The target was the bacterial small ribosomal subunit protein bS20.

Target sequence: MPNTRSAAKRVRSSQARRLYNRSIKSRVRTLVKKFEQAVQSGEKELAVERYRAAASALDKAAAKGVVHKNLAARKKSRMATKLASLA

Starting nanobody, numbered sequentially along the chain: QVQLVESGGGLVQPGGSLRLSCAASGFGGGTPQESWVRQAPGEGFEWVSSIFGDGFTNDGDSAKGRFTTSRDDAKNTLYLQMSNLQPEDTGVYYCATIRFSPGGELPVSWGQGTQVTVSS

Predicted starting complex, target first:
Amino acid sequence: MPNTRSAAKRVRSSQARRLYNRSIKSRVRTLVKKFEQAVQSGEKELAVERYRAAASALDKAAAKGVVHKNLAARKKSRMATKLASLA
Amino acid sequence: QVQLVESGGGLVQPGGSLRLSCAASGFGGGTPQESWVRQAPGEGFEWVSSIFGDGFTNDGDSAKGRFTTSRDDAKNTLYLQMSNLQPEDTGVYYCATIRFSPGGELPVSWGQGTQVTVSS
Repeated sequence: MPNTRSAAKRVRSSQARRLYNRSIKSRVRTLVKKFEQAVQSGEKELAVERYRAAASALDKAAAKGVVHKNLAARKKSRMATKLASLA
Repeated sequence: QVQLVESGGGLVQPGGSLRLSCAASGFGGGTPQESWVRQAPGEGFEWVSSIFGDGFTNDGDSAKGRFTTSRDDAKNTLYLQMSNLQPEDTGVYYCATIRFSPGGELPVSWGQGTQVTVSS
């Protein structure tokens, strides 16, 4: 059984990971939303820039295990389709 | 090695405002993610907000609309501007930095915290 000091250390470490995951997911969600807004407004150059930022954030989140790599790949594919429709 | 010092906490009345600061020193390189985290008495840690190396900010649900996170890169200082404070905002506020280590753990540096008390 863990003693009080061991349990406190494990709780802080798991809370740090949970807090980190929340911050990364929030960043991904916001960057994707900004990309979608640029597409909706028809701003092609801005949409390309925001696609790159959102895709990079998805890749980094997947590499750190914050999101599953299949989710990241699927989301990037959907965003690329939206970007291509902006002619 | 990074050193973090929080300041700006205090006693305020409900509806009041405070500006917290987190002075960081010892940067060797890179642009770490910086976060504000709080802990109310008897509760776990709550993510308040983060600012990323590119200046992008995100807020947790309890902070949205009331708190603004910013950074002065010339001073290596993180700020949290809090407005319309309520008693449930009472707690110890920490800044934390996170550096990525390939193949390693998530090294997190914490300051010692600054007390915010909202009471009439």

All structures and outcomes described here were computed predictions, not experimental measurements.

## Design 1: Q33L

Q33L replaced a CDR1 glutamine that hydrogen-bonded to target S23. The design was predicted to bind more weakly than the starting nanobody, which remained the reference (the best design so far). No reliable pose emerged. Leucine's side chain cannot hydrogen-bond, and in this background perhaps nothing made up for that.

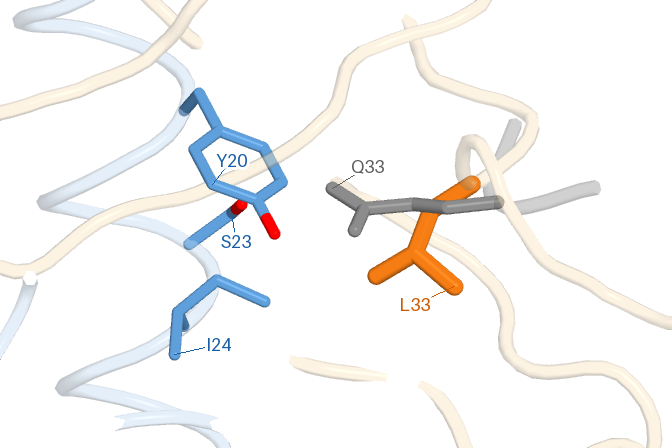
Q33L laid onto the reference pose, with the old side chain in gray, the new one in orange and target Y20, S23 and I24 in blue. In every panel, a dashed line is a polar contact in that particular model; the text counts only contacts that most of the models share.

## Design 2: F52L+D54L+F100N

In CDR2, F52 had packed against target R27 while D54 formed a salt bridge with it; in CDR3, F100 had touched target Y20 and K64. Mutating all three brought a large predicted loss. The binder could not be placed with confidence, possibly because R27 lost both an aromatic face and a countercharge.

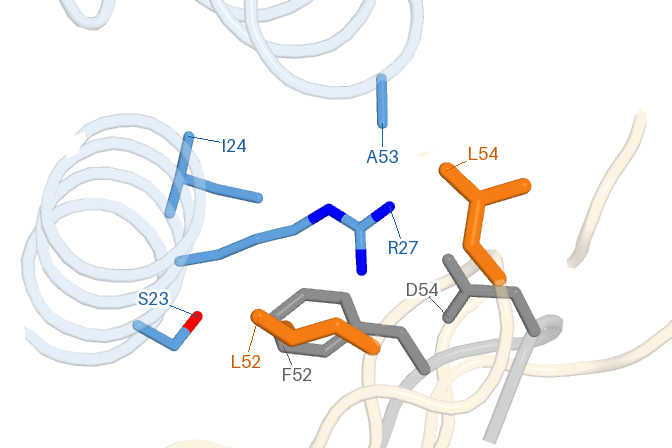
F52L and D54L laid onto the reference pose, near target S23, I24, R27 and A53.

## Design 3: D54E

D54E lengthened the binder's salt-bridge partner for target R27 by one methylene. The modelled interaction got weaker, and the pose became uncertain. Since the charge was preserved, the reach and orientation of the carboxylate probably mattered too.

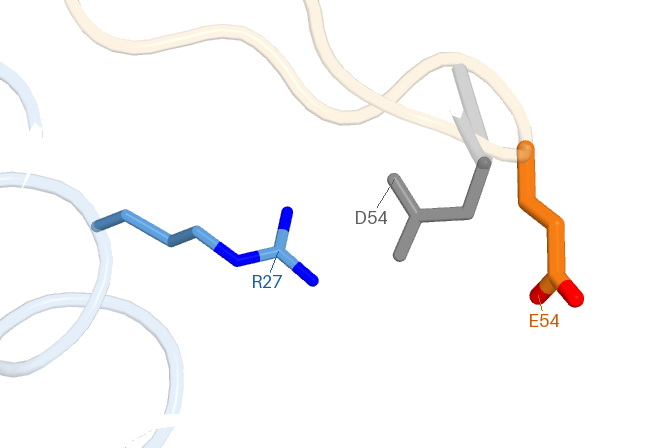
D54E overlaid on the reference pose beside target R27.

## Design 4: F52G

F52G removed the binder ring that lay against target R27. Predicted binding was much weaker, with no dependable pose. Glycine offers no side chain to pack against arginine, and its flexibility may also have loosened CDR2.

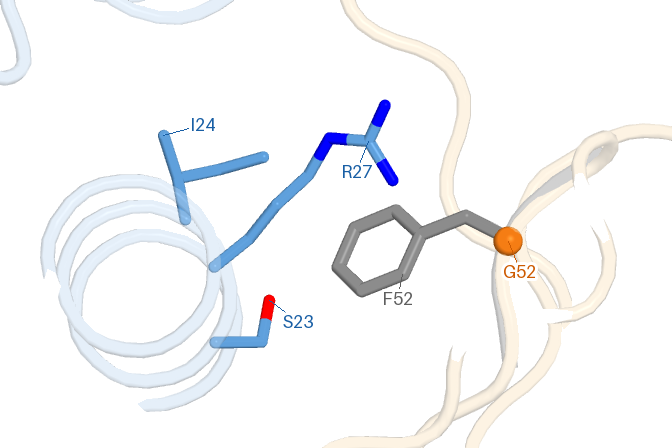
F52G overlaid on the reference pose, with target S23, I24 and R27.

## Design 5: F56Y+F100P+L106A

Binder F56 had rested on target R27, T30 and L31, F100 on target Y20 and K64, and L106 on target R17 and Y20. Together the mutations gave a predicted loss and left the new contacts unresolved. The added hydroxyl, proline's backbone constraint or alanine's smaller surface could each have contributed.

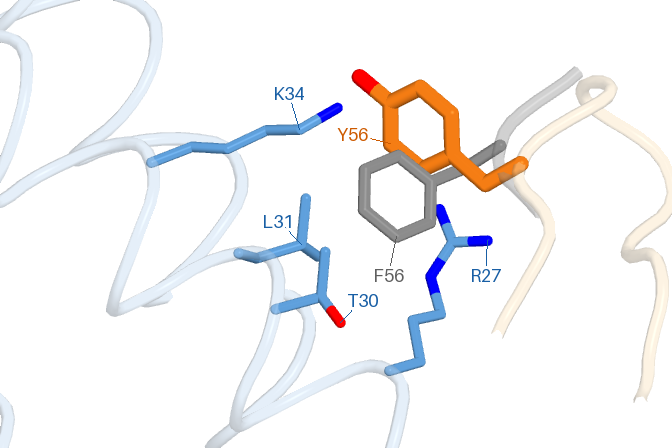
F56Y with target R27, T30, L31 and K34.

## Design 6: Q33M+F52H+F100L

These mutations replaced the binder's hydrogen-bond partner for target S23 (Q33) and its rings against target R27 (F52) and target Y20 and K64 (F100). The design was predicted to bind more weakly. Its pose was uncertain, but the smaller, more polar histidine may have been a poorer neighbour for R27.

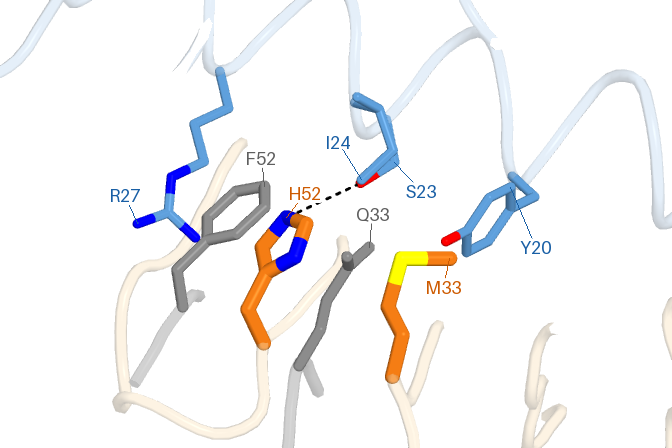
F52H and Q33M with target Y20, S23, I24 and R27.

## Design 7: F52L+F56L+L106K

Binder F52 and F56 had both contacted target R27, with F56 also reaching target T30 and L31, while L106 lay against target R17 and Y20. The modelled interaction weakened, and no clear pose was found. Plausible causes were the missing rings and a new positive charge near R17.

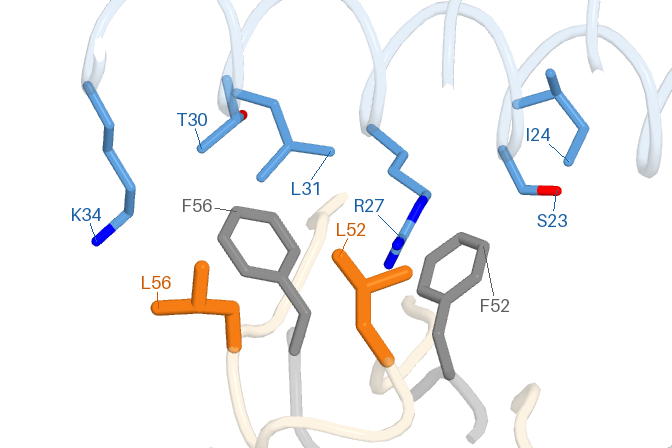
F52L and F56L laid onto the reference pose, with target residues including R27, T30 and L31.

## Design 8: S50K+F52Q+N58D

In CDR2, S50 had grazed target S23, F52 had packed against target R27, and N58 had hydrogen-bonded to target S26 and T30. The result was a predicted loss, without a trustworthy pose. Burying new charges beside neutral helix residues may have been costly, as may giving up the ring.

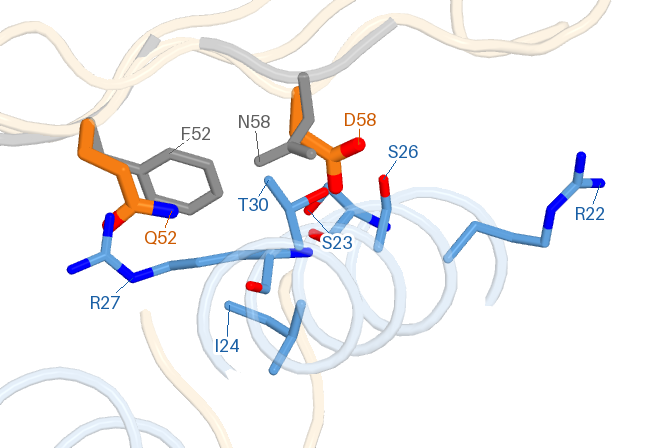
N58D and F52Q laid onto the reference pose, with target residues including S23, S26, R27 and T30.

## Design 9: F52L

F52L alone exchanged the binder ring against target R27 for a branched aliphatic side chain. The design was predicted to bind more weakly and could not be positioned reliably. Hydrophobicity alone seemed insufficient here, perhaps because a flat aromatic face suits arginine better.

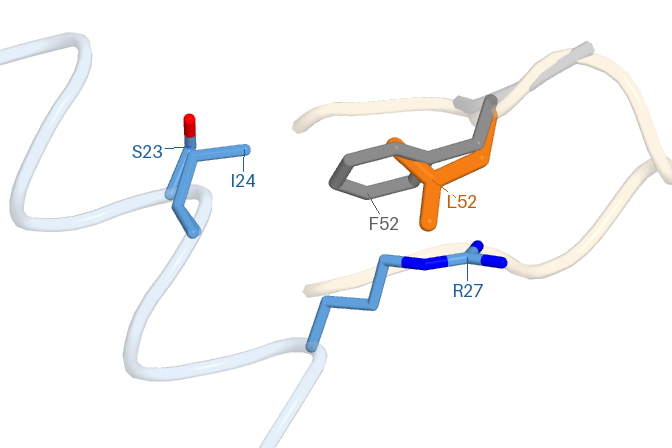
F52L overlaid on the reference pose near target S23, I24 and R27.

## Design 10: S101L+E105G+V108S

None of the CDR3 residues S101, E105 and V108 had made steady contact with the target. With all three mutated, the modelled interaction got stronger, and this design became the reference. L101 and G105 still made no lasting contact, and S108 only brushed target A16, so the contacts did not explain the gain. A change in the loop's preferred shape was one possibility.

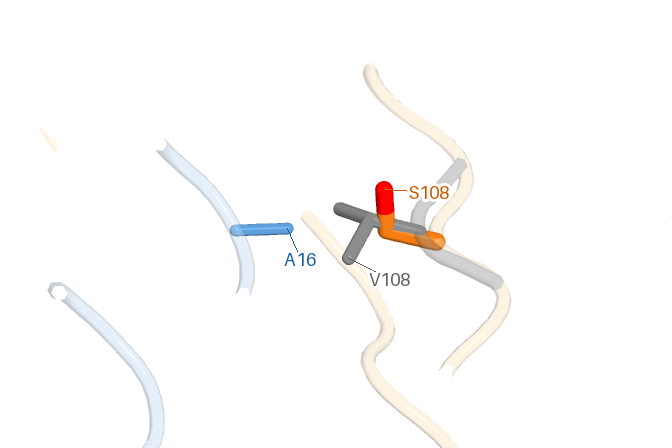
V108S beside target A16, with the earlier binder laid onto the new pose.

## Design 11: N58V

In the new reference, binder N58 hydrogen-bonded to target S26 and lay against S26 and R27. N58V produced a predicted gain and was carried forward. Valine packed against target S23, S26 and R27, and framework W110 picked up a contact with target R12. A compact nonpolar side chain apparently fitted this helix surface well enough to outweigh the lost hydrogen bond.

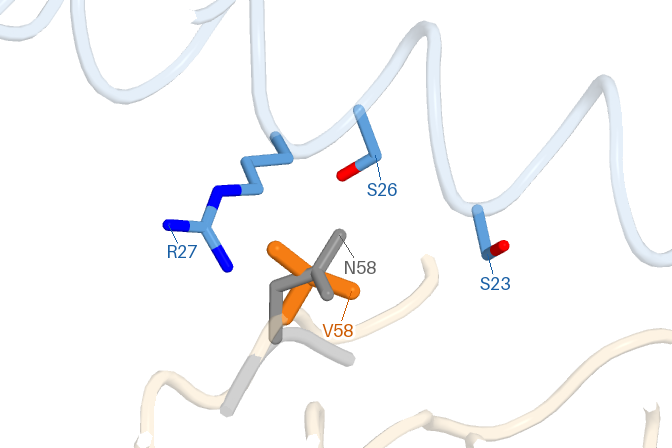
N58V with target S23, S26 and R27.

## Design 12: F52Y+V58K+L106Y

Binder F52 had been touching target S23, I24 and R27, V58 target S23, S26 and R27, and L106 target A16, R17 and Y20. Predicted binding became much weaker, and the pose was unresolved. All three replacements were larger, so crowding was plausible, along with repulsion between the lysine and R27.

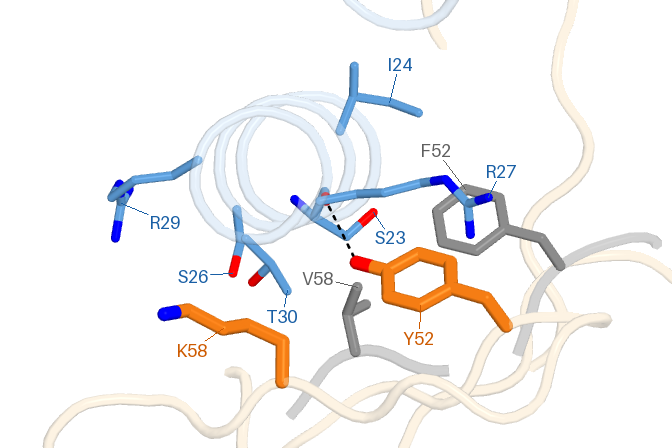
F52Y and V58K with target S23, I24, S26, R27, R29 and T30.

## Design 13: T57V

T57V swapped a hydroxyl for a methyl at a CDR2 position with no persistent target contact. Predicted binding was essentially unchanged, and the mutation was not kept. Valine did not engage the target either, which probably explained the indifference.

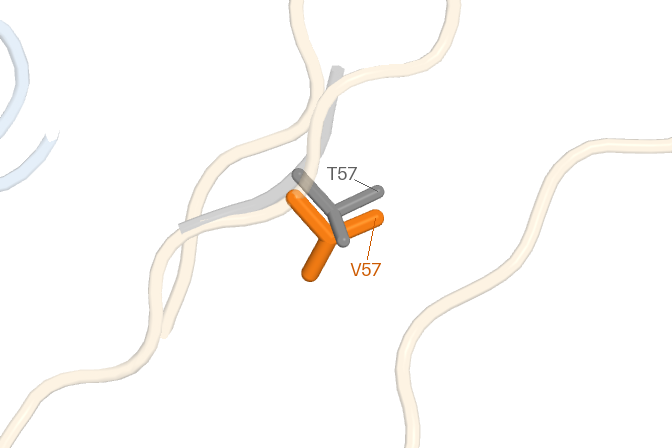
T57V, with no target residue close enough to be drawn.

## Design 14: D54Q+I98V+L106I

Binder D54 had formed the salt bridge to target R27, I98 had touched target Y20, and L106 had covered target A16, R17 and Y20. The combination caused a large predicted loss and yielded no reliable pose. Neutralising position 54 was a likely contributor, though the reshaped CDR3 side chains may also have fitted less well.

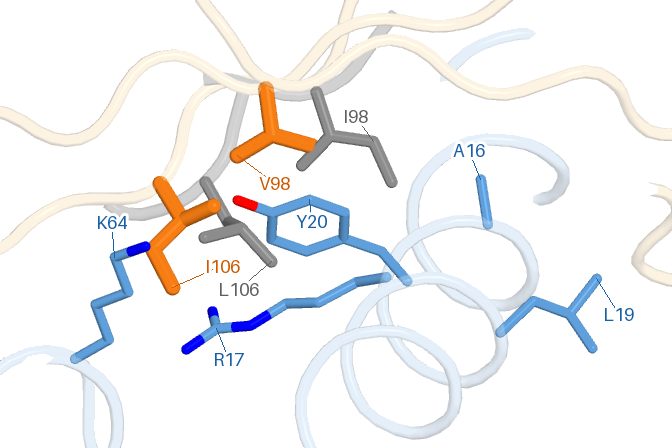
L106I and I98V with target A16, R17, L19, Y20 and K64.

## Design 15: F52M+F56D+F100L

Three binder rings were replaced: F52 against target S23, I24 and R27, F56 against target R27, T30 and L31, and F100 against target Y20 and K64. The modelled interaction got much weaker.

L100 retained its predecessor's partners, but M52 and D56 touched only R27, with D56 adding a salt bridge. Binder V58 lost target S23, while W110 gained target Q15. The extra charge pair apparently could not replace broad packing along the helix.

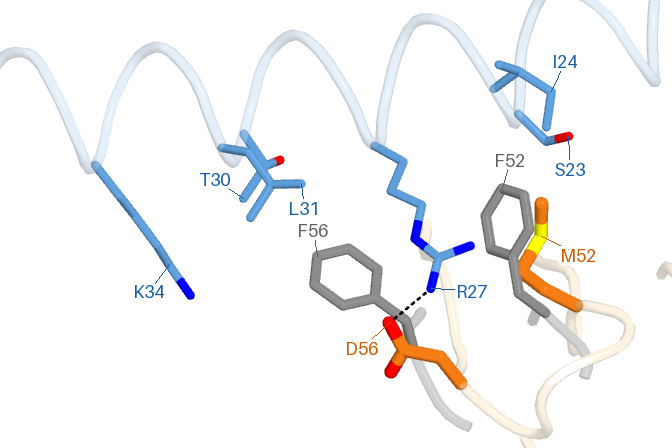
F52M and F56D with target S23, I24, R27, T30, L31 and K34.

## Design 16: V58D+I98P+F100S

Binder V58 had sat against target S23, S26 and R27, while I98 and F100 shared target Y20 and F100 also reached target K64. A large predicted loss followed, with no convincing pose. The mutations reduced nonpolar surface in both CDR2 and CDR3, and proline may have distorted the base of CDR3.

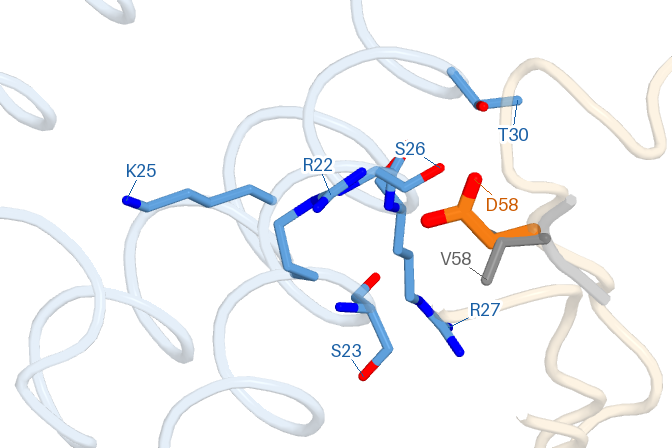
V58D laid onto the reference pose, with target residues including S23, S26 and R27.

## Design 17: G103S

G103S added a small side chain at a CDR3 position without steady target contact. The modelled interaction stayed about the same, so the reference kept glycine. Serine found no regular partner, and the loop seemed able to accommodate either residue.

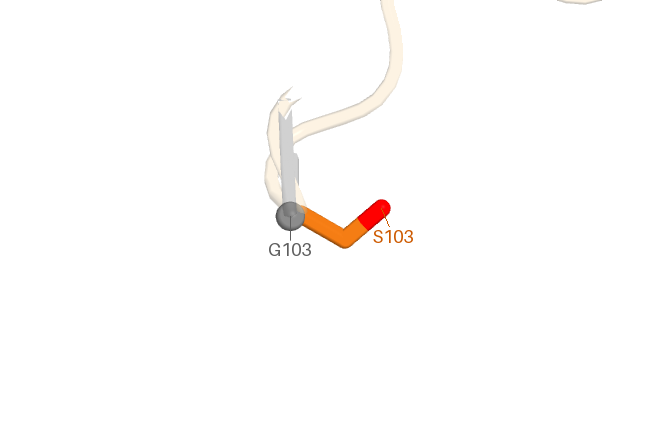
G103S, with no target residue near enough to show.

## Design 18: G30S+Q33L+F100V

In CDR1, G30 had made no stable target contact and Q33 had hydrogen-bonded to target S23; in CDR3, F100 had touched target Y20 and K64. The design was predicted to bind more tightly and became the reference.

Binder L33 packed against target Y20 and S23, V100 kept only Y20, and S30 remained unengaged. Target S23 gained a hydrogen bond from binder S50 and lost its contact with framework W47. Q33L alone had been a predicted loss in the starting nanobody, so its effect may have depended on its surroundings. Perhaps the smaller V100 let leucine settle against Y20 while S50 satisfied the S23 hydroxyl, but no single mutation could be credited.

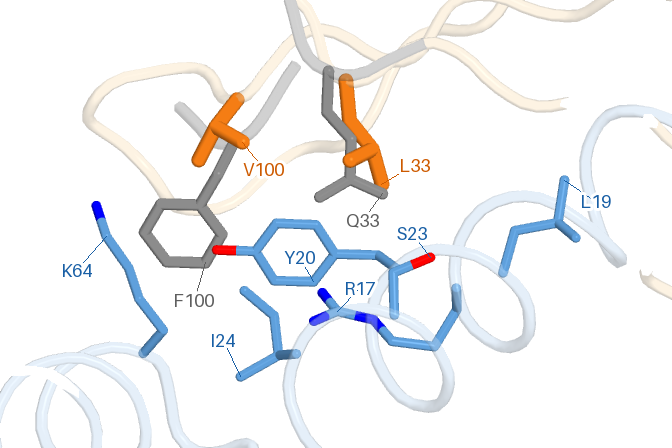
Q33L and F100V with target R17, L19, Y20, S23, I24 and K64.

## Design 19: S50Y+D59S+I98L

Binder S50 had hydrogen-bonded to target S23, D59 had lightly touched target S26, and I98 now rested on target A16 and L19. Mutating them led to a large predicted loss, and the reference stood.

S59 and L98 kept the same partners. Y50 packed against target Y20 and S23 without the hydrogen bond, while binder L33 lost both of those residues and L106 lost target R17. The bulky tyrosine probably displaced L33 from the helix.

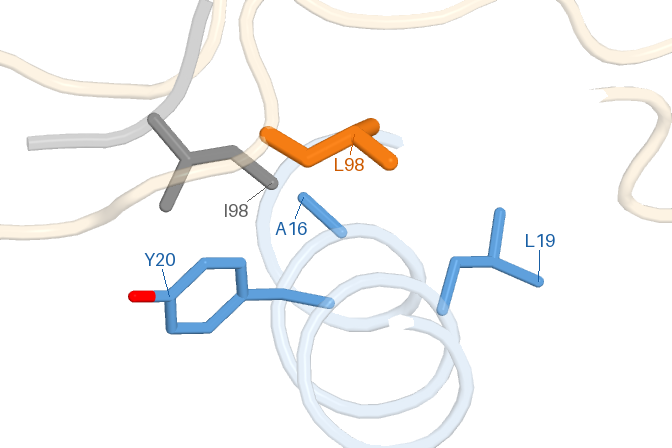
I98L with target A16, L19 and Y20.

## The final design

Design 18 was the best overall and was predicted to bind much more tightly than the starting nanobody, with a confidently modelled interface. It carried G30S+Q33L+N58V+F100V+S101L+E105G+V108S.

Final sequence: QVQLVESGGGLVQPGGSLRLSCAASGFGGSTPLESWVRQAPGEGFEWVSSIFGDGFTVDGDSAKGRFTTSRDDAKNTLYLQMSNLQPEDTGVYYCATIRVLPGGGLPSSWGQGTQVTVSS

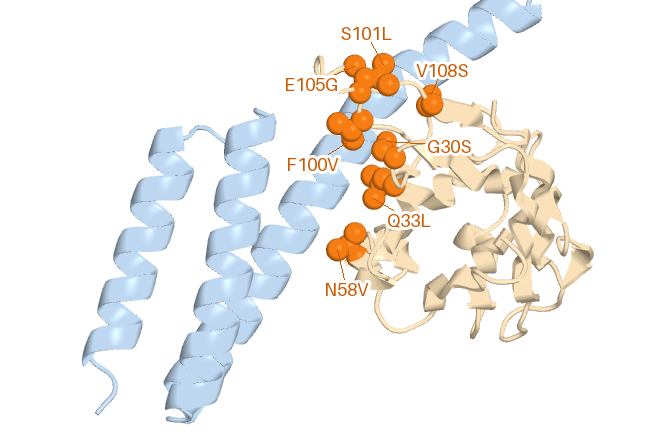
The whole final complex, with the target in pale blue, the binder in pale orange and side chains that differ from the start as orange spheres.

## What the predictions favored

Around target R27, the predictions favored phenylalanine at binder position 52 and aspartate at 54, where even the conservative F52L and D54E were predicted losses. F56 extended the packing to target T30 and L31, although it was only ever replaced alongside other mutations. At binder position 58, valine was preferred to asparagine against target S23, S26 and R27.

Around target A16, L19 and Y20, the favored binder surface was aliphatic, made of L33, I98, V100 and L106, with the small S50 hydrogen-bonding to target S23. Support for these came from combined mutations, so their individual roles were less certain. Framework V37, F45, W47 and W110 added packing along the helix and were never varied.

The predictions argued against removing the CDR2 rings or altering D54. More tentatively, they disfavored charge at binder position 58, bulk at 50, proline at 98 or 100, and replacing L106. Extra salt bridges appeared to be a poor trade for close packing along the helix.